The binder covers a largely helical surface of a DUF2383 domain-containing protein from Oceanospirillales. A stretch rich in leucine and aromatic side chains lies beside a strip of glutamates and aspartates, with loops at the edges of the site.

Target sequence: MLLSETQAACNDLLELIEESIDLYQDHAAQLPASDRKAQLDRLMEERQQLLEELQQQARQSLGLRPRAADLDMEGLTHLLGQFRSLWQSPEGVALEVMRDQEKAVHDALTKLQQQDEGLPEHLQLSLRKLADHLTAIAPWWRP

Starting design, a three-helix minibinder of 64 residues: SELAEIRREIKRLAKEHSDKKPYYIYLMMAVQILIRAAQGRMSPEGAARRAREHLEKFKRAVAQ

The predicted pose of the binder on its target:
Amino acid sequence: MLLSETQAACNDLLELIEESIDLYQDHAAQLPASDRKAQLDRLMEERQQLLEELQQQARQSLGLRPRAADLDMEGLTHLLGQFRSLWQSPEGVALEVMRDQEKAVHDALTKLQQQDEGLPEHLQLSLRKLADHLTAIAPWWRP
Amino acid sequence: SELAEIRREIKRLAKEHSDKKPYYIYLMMAVQILIRAAQGRMSPEGAARRAREHLEKFKRAVAQ
Repeated sequence: MLLSETQAACNDLLELIEESIDLYQDHAAQLPASDRKAQLDRLMEERQQLLEELQQQARQSLGLRPRAADLDMEGLTHLLGQFRSLWQSPEGVALEVMRDQEKAVHDALTKLQQQDEGLPEHLQLSLRKLADHLTAIAPWWRP
Repeated sequence: SELAEIRREIKRLAKEHSDKKPYYIYLMMAVQILIRAAQGRMSPEGAARRAREHLEKFKRAVAQ
């Protein structure tokens, strides 16, 4: 069965949000403790909560249920660990990648909101919460 | 499978560009996508598309 344009846009948004959280966590692992880091940690905890809310709404309202791929999970986890041990990036590169990811999340949110005909009310409310969150966190990614 | 081919290409790119470690973040993002596919959090087709996008970003970054 083919996904509707709305289902596909919602999947894209959820995937991009999850990628943004993973990206932050990898960057934060290289940062010493600071007030700046603590503030970003709190904002990304909020993003994780919003992701979970949106995932629940997507299951309930749009019926989104991806199936697992037949891949060696243990080998992939080991590979990721190897890359994490080797990766040490100048802050400028990490911030550029995170800023690009933030833009992608914002664009995906906009695309989904432009599908507003037929969006369930609970999903619309959760998307508004996400939009407010993205506005609040935006100054952290400015060059 | 397509995802297995992508995994092999990630490892090849890392070996070929061992001096380009700052840009490994794109390869890490691709591996995380494959993990999400293995967990059933992303479809295999979507994962292949998105992982390849990150590989292309890596290739462009290291070519400059």

Every structure and binding outcome described here is predicted by computation, and none is measured. Each round makes one or more substitutions in the current lead, which at first is the starting design. Substituted residues always belong to the binder, and the partners they contact belong to the target.

## Round 1: Y24A, L27V, Q32K, A38P

All these substitutions fall in the binder's second helix. Y24 rests against target F83, L86 and W87, L27 against F83, and A38 against L71 and M73. Q32 touches target D22 and L80 and hydrogen-bonds to D26.

Set against the current lead, the variant is predicted to bind less well and is dropped. It cannot be placed reliably on the target, so its contacts are unknown. Losing an aromatic ring and putting proline into a helix are both plausible causes, but neither is tested alone.

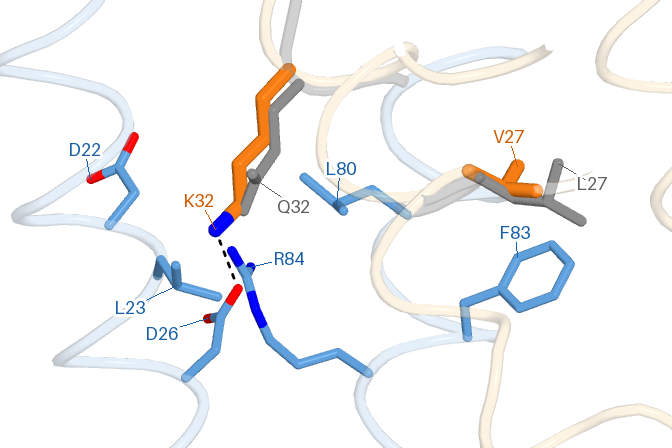
Q32K and L27V near target D22, D26, L80 and F83, with old side chains in gray, new ones in orange and target residues in blue. The close-ups each come from a single predicted structure, whose polar contacts are dashed; some don't hold up in repeat predictions, and the text doesn't count them.

## Round 2: A38V

Binder A38, near the end of helix 2, sits against target L71 and M73. Engineered into the current lead, A38V is predicted to preserve binding, and the lead stays as it is.

Valine meets the same partners, while binder R7 loses contact with target G75. There appears to be room for a larger nonpolar group here, but little reward for it.

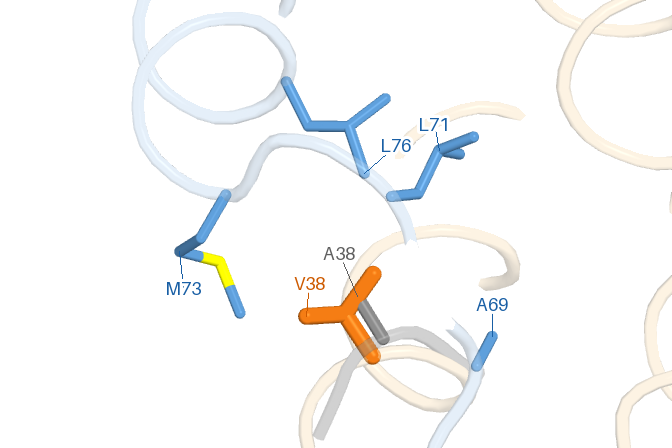
A38V beside target L71, M73 and L76.

## Round 3: I35V

I35V shortens a helix 2 side chain that reaches target M73, L76 and L80. Our model suggests that it does not affect recognition of the target, and it is not kept.

Valine retains only L76, and binder A38 parts from target L71. The full reach of isoleucine seems to be dispensable.

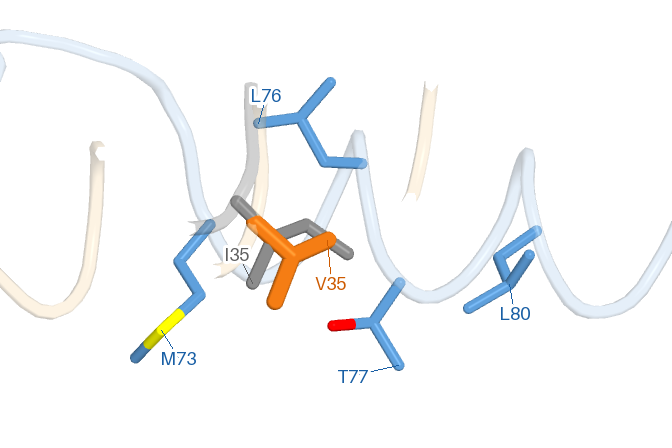
I35V facing target M73, L76, T77 and L80.

## Round 4: L3Q, K11M, A14V, Q39N

In binder helix 1, L3 touches target L71, K11 touches L79, and A14 touches F83. Q39, in helix 2, lies against target M73.

The variant's predicted binding is inferior to that of the current lead, so it is set aside. M11, V14 and N39 keep their partners, but Q3 has no stable contact. Binder R7 also loses target L76, and binder K21 loses L86. Replacing a leucine with a polar amide may cost hydrophobic packing, though the other substitutions could contribute.

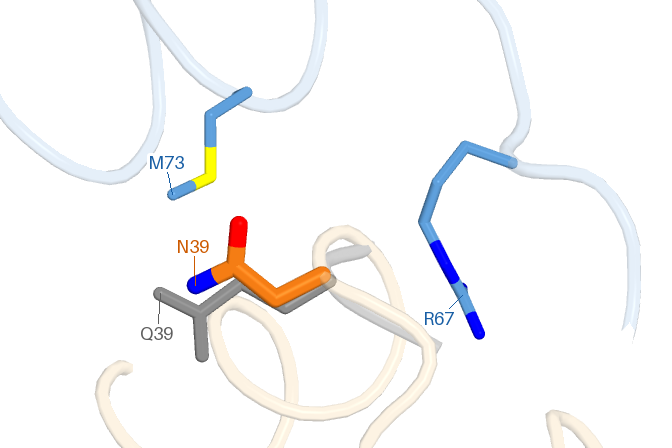
Q39N near target R67 and M73.

## Round 5: P22L

Near the start of helix 2, binder P22 makes a backbone hydrogen bond to target W87 and leans on S89 and P90. Built into the current lead, P22L leaves computed binding about the same and is not adopted.

Leucine contacts target P90 and V93 without that hydrogen bond. Binder M29 gains target V97, while binder M28 loses D26. The gains and losses may roughly cancel.

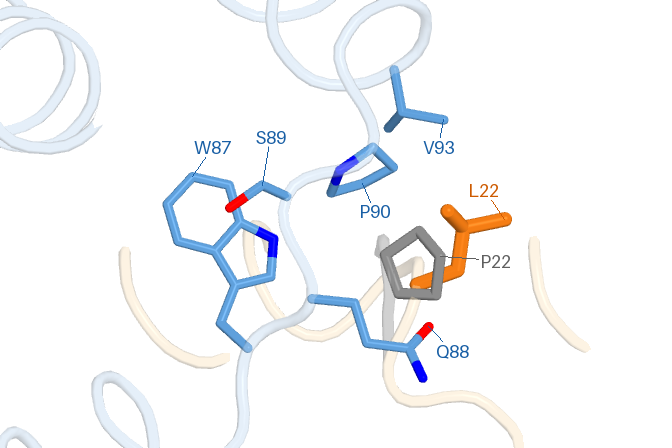
P22L alongside target W87, S89, P90 and V93.

## Round 6: M29R

M29R puts a positive charge at a helix 2 position that touches target L23. The model suggests that recognition is essentially unchanged, so methionine stays.

Arginine keeps L23 and reaches target D22, but forms no salt bridge, which may be why the charge brings no benefit. Elsewhere, binder I25 picks up target A94, and the hydrogen bond from binder P22 to target W87 disappears.

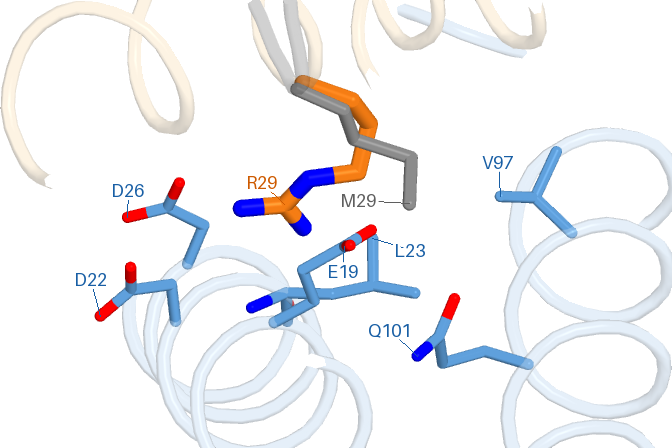
M29R among target E19, D22, L23 and D26.

## Round 7: Y23L, A37K, S43L, R50L

In helix 2, binder Y23 contacts target V93, and A37 shares a backbone-to-backbone hydrogen bond with target A69. Binder S43, in the following loop, grazes P66, while R50 in helix 3 forms a salt bridge with target E19.

Compared with the current lead, the variant is predicted to bind far worse and is discarded. No dependable bound arrangement emerges. Removing a positive charge beside the acidic strip is one reasonable suspect, but its effect cannot be separated from the rest.

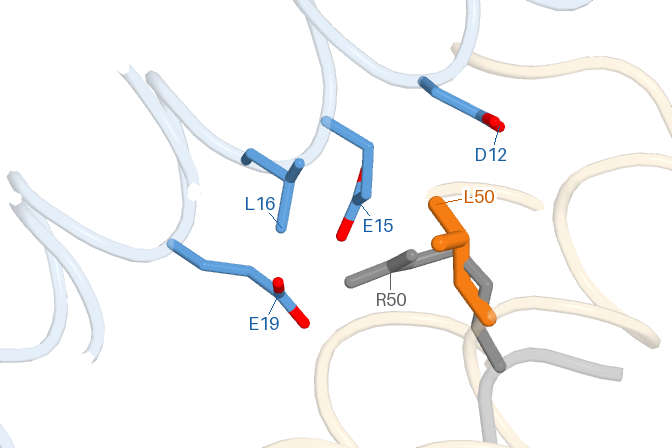
R50L opposite target D12, E15, L16 and E19.

## Round 8: P22K, Q32F, I35Q, R50K

Binder P22 hydrogen-bonds to target W87 and touches S89 and P90, while Q32 hydrogen-bonds to target D26 and touches D22 and L80. Binder I35 lies on M73, L76 and L80, and R50 pairs with target E19.

Introduced together, the substitutions loosen predicted binding and are not kept. K22 retains the backbone bond and P90. F32 keeps its neighbors but cannot hydrogen-bond to D26, Q35 trades L80 for a hydrogen bond to target T77, and K50 only brushes E15, L16 and E19. Several packing contacts shift elsewhere. The lost polar bonds to the acidic strip may explain the decline.

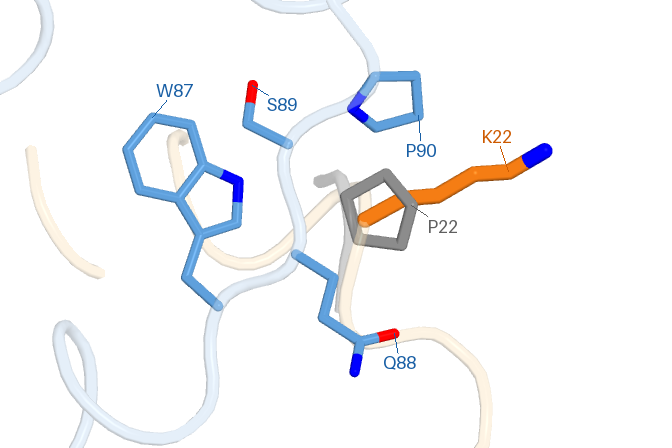
P22K beside target W87, Q88, S89 and P90.

## Round 9: K21P

Binder K21 opens helix 2 and touches target L86. Our model suggests that K21P makes no real difference to recognition, and the current lead stands.

Proline only skims target L86, W87 and Q88. The lysine contact probably contributes little, and proline is generally easier to accommodate at the start of a helix than further along.

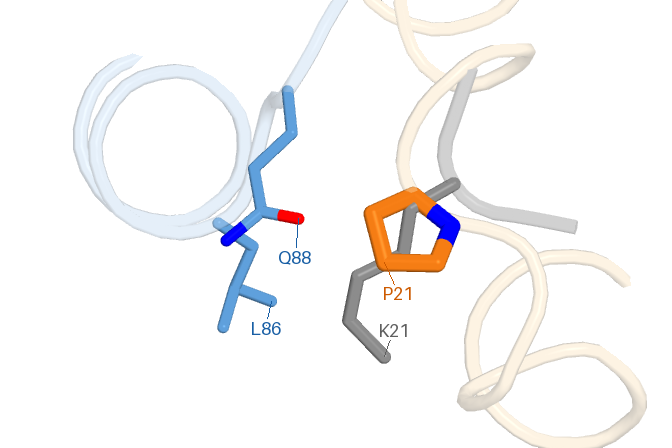
K21P near target L86 and Q88.

## Round 10: L27W, A38M, R41Y, R50Y

In helix 2, binder L27 touches target F83, and A38 touches L71 and M73. Binder R41 in the loop and R50 in helix 3 form salt bridges with target E18 and E19, respectively.

Set against the current lead, the variant has far poorer computed binding and is dropped. Its position on the target is too uncertain to assign contacts. Tyrosine cannot replace either salt bridge, and tryptophan may crowd target F83, but both explanations are inferences from chemistry.

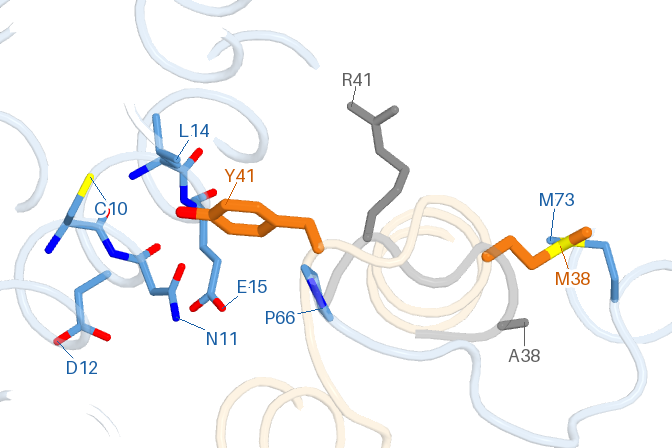
A38M and R41Y, with the variant laid onto the earlier design's pose, near target D12, E15, P66 and M73.

## Round 11: A37R

Binder A37, late in helix 2, hydrogen-bonds through its backbone to that of target A69. Placed in the current lead, A37R is expected to preserve binding and is not carried forward.

The hydrogen bond gives way to contact with target L71. Packing by arginine's long side chain may make up for the loss.

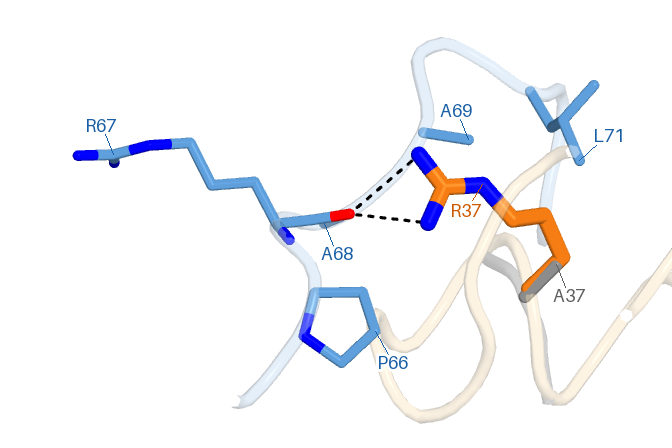
A37R by target loop residues R67, A68, A69 and L71.

## Round 12: M42I

Binder M42 lies in the loop between helices 2 and 3, against target E15. Our model suggests that M42I enhances recognition, and the variant becomes the current lead.

Isoleucine also touches E15, so the contacts do not explain the gain. A shorter, branched side chain may hold the loop steadier than flexible methionine does.

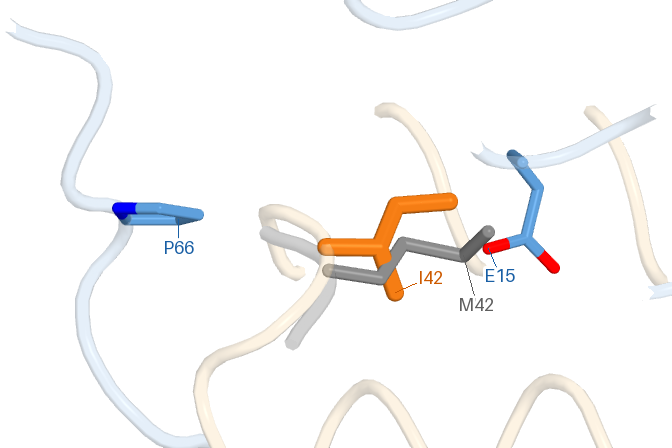
M42I next to target E15 and P66.

## Round 13: P44S

At the start of helix 3, binder P44 makes only glancing contact with target R67 and A69 in the current lead. The P44S variant's predicted binding is superior, and it takes over as lead, carrying M42I with it.

Serine merely grazes A69, so no new contact accounts for this. It may let the backbone settle more favorably where the loop joins the helix.

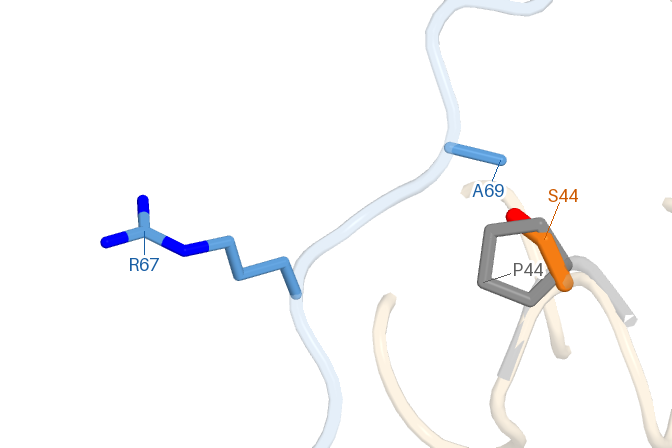
P44S near target R67 and A69.

## Round 14: P22L, I35M, R36H, A37F

Along helix 2, binder P22 bonds to target W87 and touches P90, and I35 covers target M73, L76 and L80. Binder R36 forms salt bridges with E15 and D22 and touches E18, while A37 bonds to the backbone of target A69.

Engineered into the current lead, the set greatly loosens modelled binding and is rejected. L22 and M35 keep the existing contacts, and L22 gains target V93 as binder Y23 loses it. H36 makes hydrogen bonds in place of the salt bridges, and F37 exchanges its backbone bond for contact with target R67 and L71. Lost charge pairing is a plausible cause, although R36H is not tested alone.

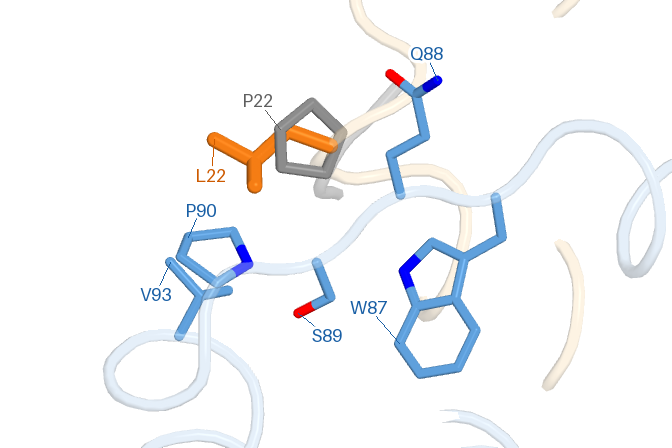
P22L adjacent to target W87, P90 and V93.

## Round 15: R7E, Y24F, A38V, H54M

Binder R7, in helix 1, touches target L76. In helix 2, Y24 meets target F83, L86 and W87, and A38 meets M73. Binder H54, in helix 3, hydrogen-bonds to target E19.

The model suggests that the combination improves recognition, and all of it passes into the current lead. E7 and V38 each add target L71, while F24 keeps F83 and W87 but loses L86. M54 scarcely reaches E19, and binder I35 loses target L80. Fuller packing around L71 or a less polar ring at position 24 may help. No single substitution can be credited, and A38V alone is neutral in round 2.

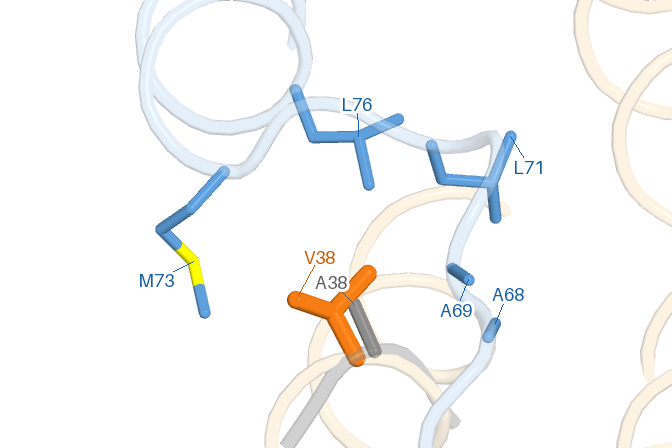
A38V among target A69, L71, M73 and L76.

## Round 16: L27Y

Binder L27, in helix 2, rests on target F83. The L27Y variant and the current lead are about equal in predicted binding, so leucine remains.

Tyrosine contacts the same phenylalanine. An aromatic partner apparently offers that ring no more than leucine does.

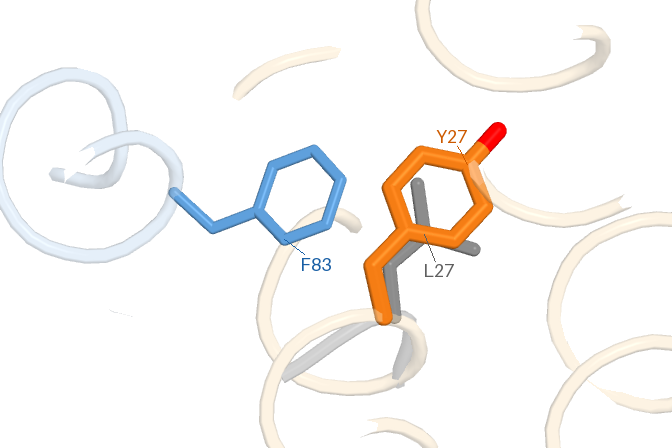
L27Y against target F83.

## Round 17: V38L

V38L enlarges the helix 2 side chain that now touches target L71 and M73. Built into the current lead, it preserves computed binding and is not adopted.

Leucine keeps both partners and adds target D72 and L76. As in round 2, extra bulk at this position seems to be tolerated without paying off.

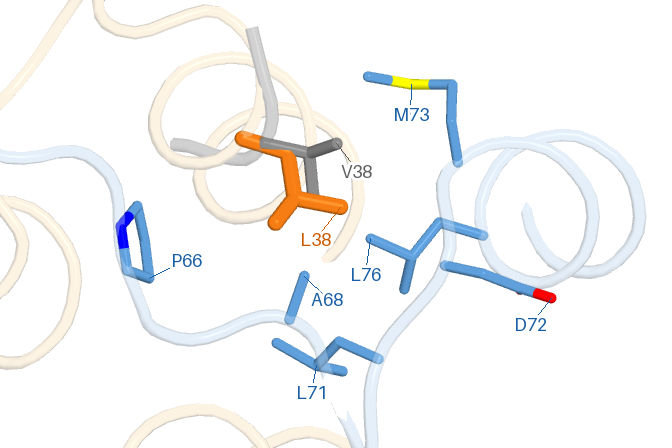
V38L surrounded by target L71, D72, M73 and L76.

## Round 18: P22I

Binder P22, early in helix 2, still bonds through its backbone to target W87 and touches P90. Our model suggests that P22I severely hinders recognition, and proline stays.

No trustworthy placement is found, so contacts cannot explain the loss. Leucine is tolerated in round 5, which argues against a strict need for proline. Isoleucine branches closer to the backbone and may fit poorly against the target loop, though the lead has also changed since then.

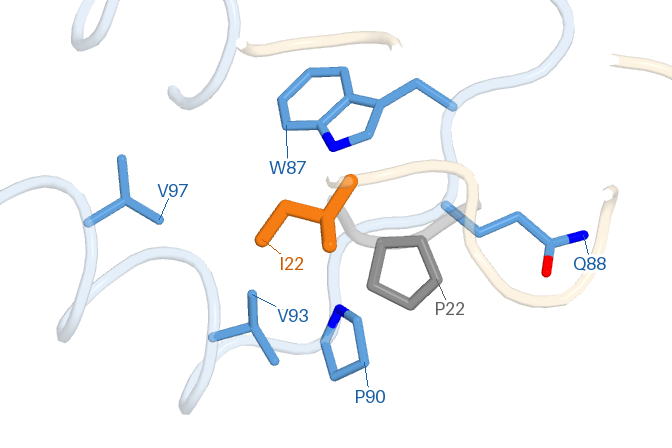
P22I, with the variant laid onto the earlier design's pose, near target W87, Q88, P90 and V93.

## Round 19: V31Y

Midway along helix 2, binder V31 nestles among target L76, L79, L80 and F83. Set against the current lead, V31Y is predicted to bind far worse and is discarded.

Tyrosine keeps the leucines but loses F83. Binder I35 gains packing against target L80, as does R36 against E15, while binder K21 loses Q88. The ring is probably too large for this hollow and may shift the helix.

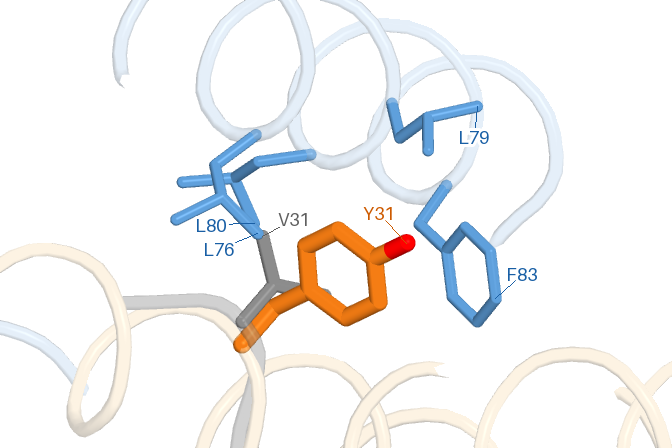
V31Y amid target L76, L79, L80 and F83.

## The resulting design

The best design overall is the lead from round 15, carrying R7E, Y24F, A38V, M42I, P44S and H54M. It is predicted to bind far better than the starting design, and its interface is modelled with confidence.

Final sequence: SELAEIEREIKRLAKEHSDKKPYFIYLMMAVQILIRAVQGRISSEGAARRAREMLEKFKRAVAQ

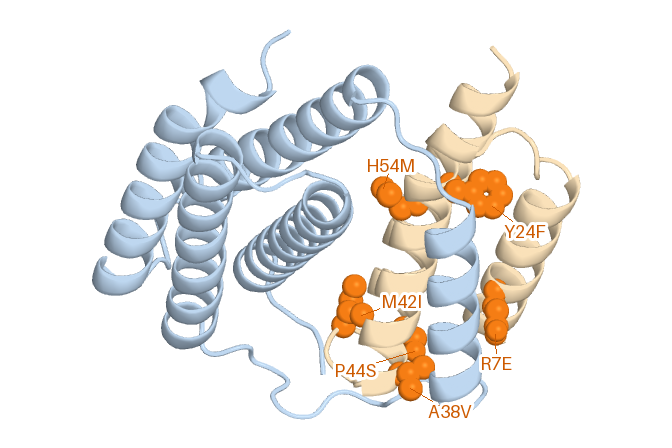
The whole final complex, with the target in pale blue, the binder in pale orange and side chains that differ from the start as orange spheres.

## What this target wants

The predictions favor a nonpolar face on binder helix 2. F24, I25, L27, M28 and V31 together cover target L76, L79, L80, F83 and W87, while binder L34, I35 and V38 extend the patch to L71 and M73. Position 31 favors compact valine over tyrosine, whereas positions 27, 35 and 38 tolerate some change in size. The case for I25, M28 and L34 rests on contacts alone.

Along the acidic strip, the predictions favor arginine. Binder R36 pairs with target E15 and D22, R41 with E18, R49 with D12, and R50 with E19. Every variant that replaces R36, R41 or R50 fares worse, though always with other substitutions present.

Around the loop leading into helix 3, isoleucine at 42 and serine at 44 each improve predicted binding without adding a partner. The predictions argue against isoleucine at 22, a bulky ring at 31, and giving up the arginines that face the target's acidic residues.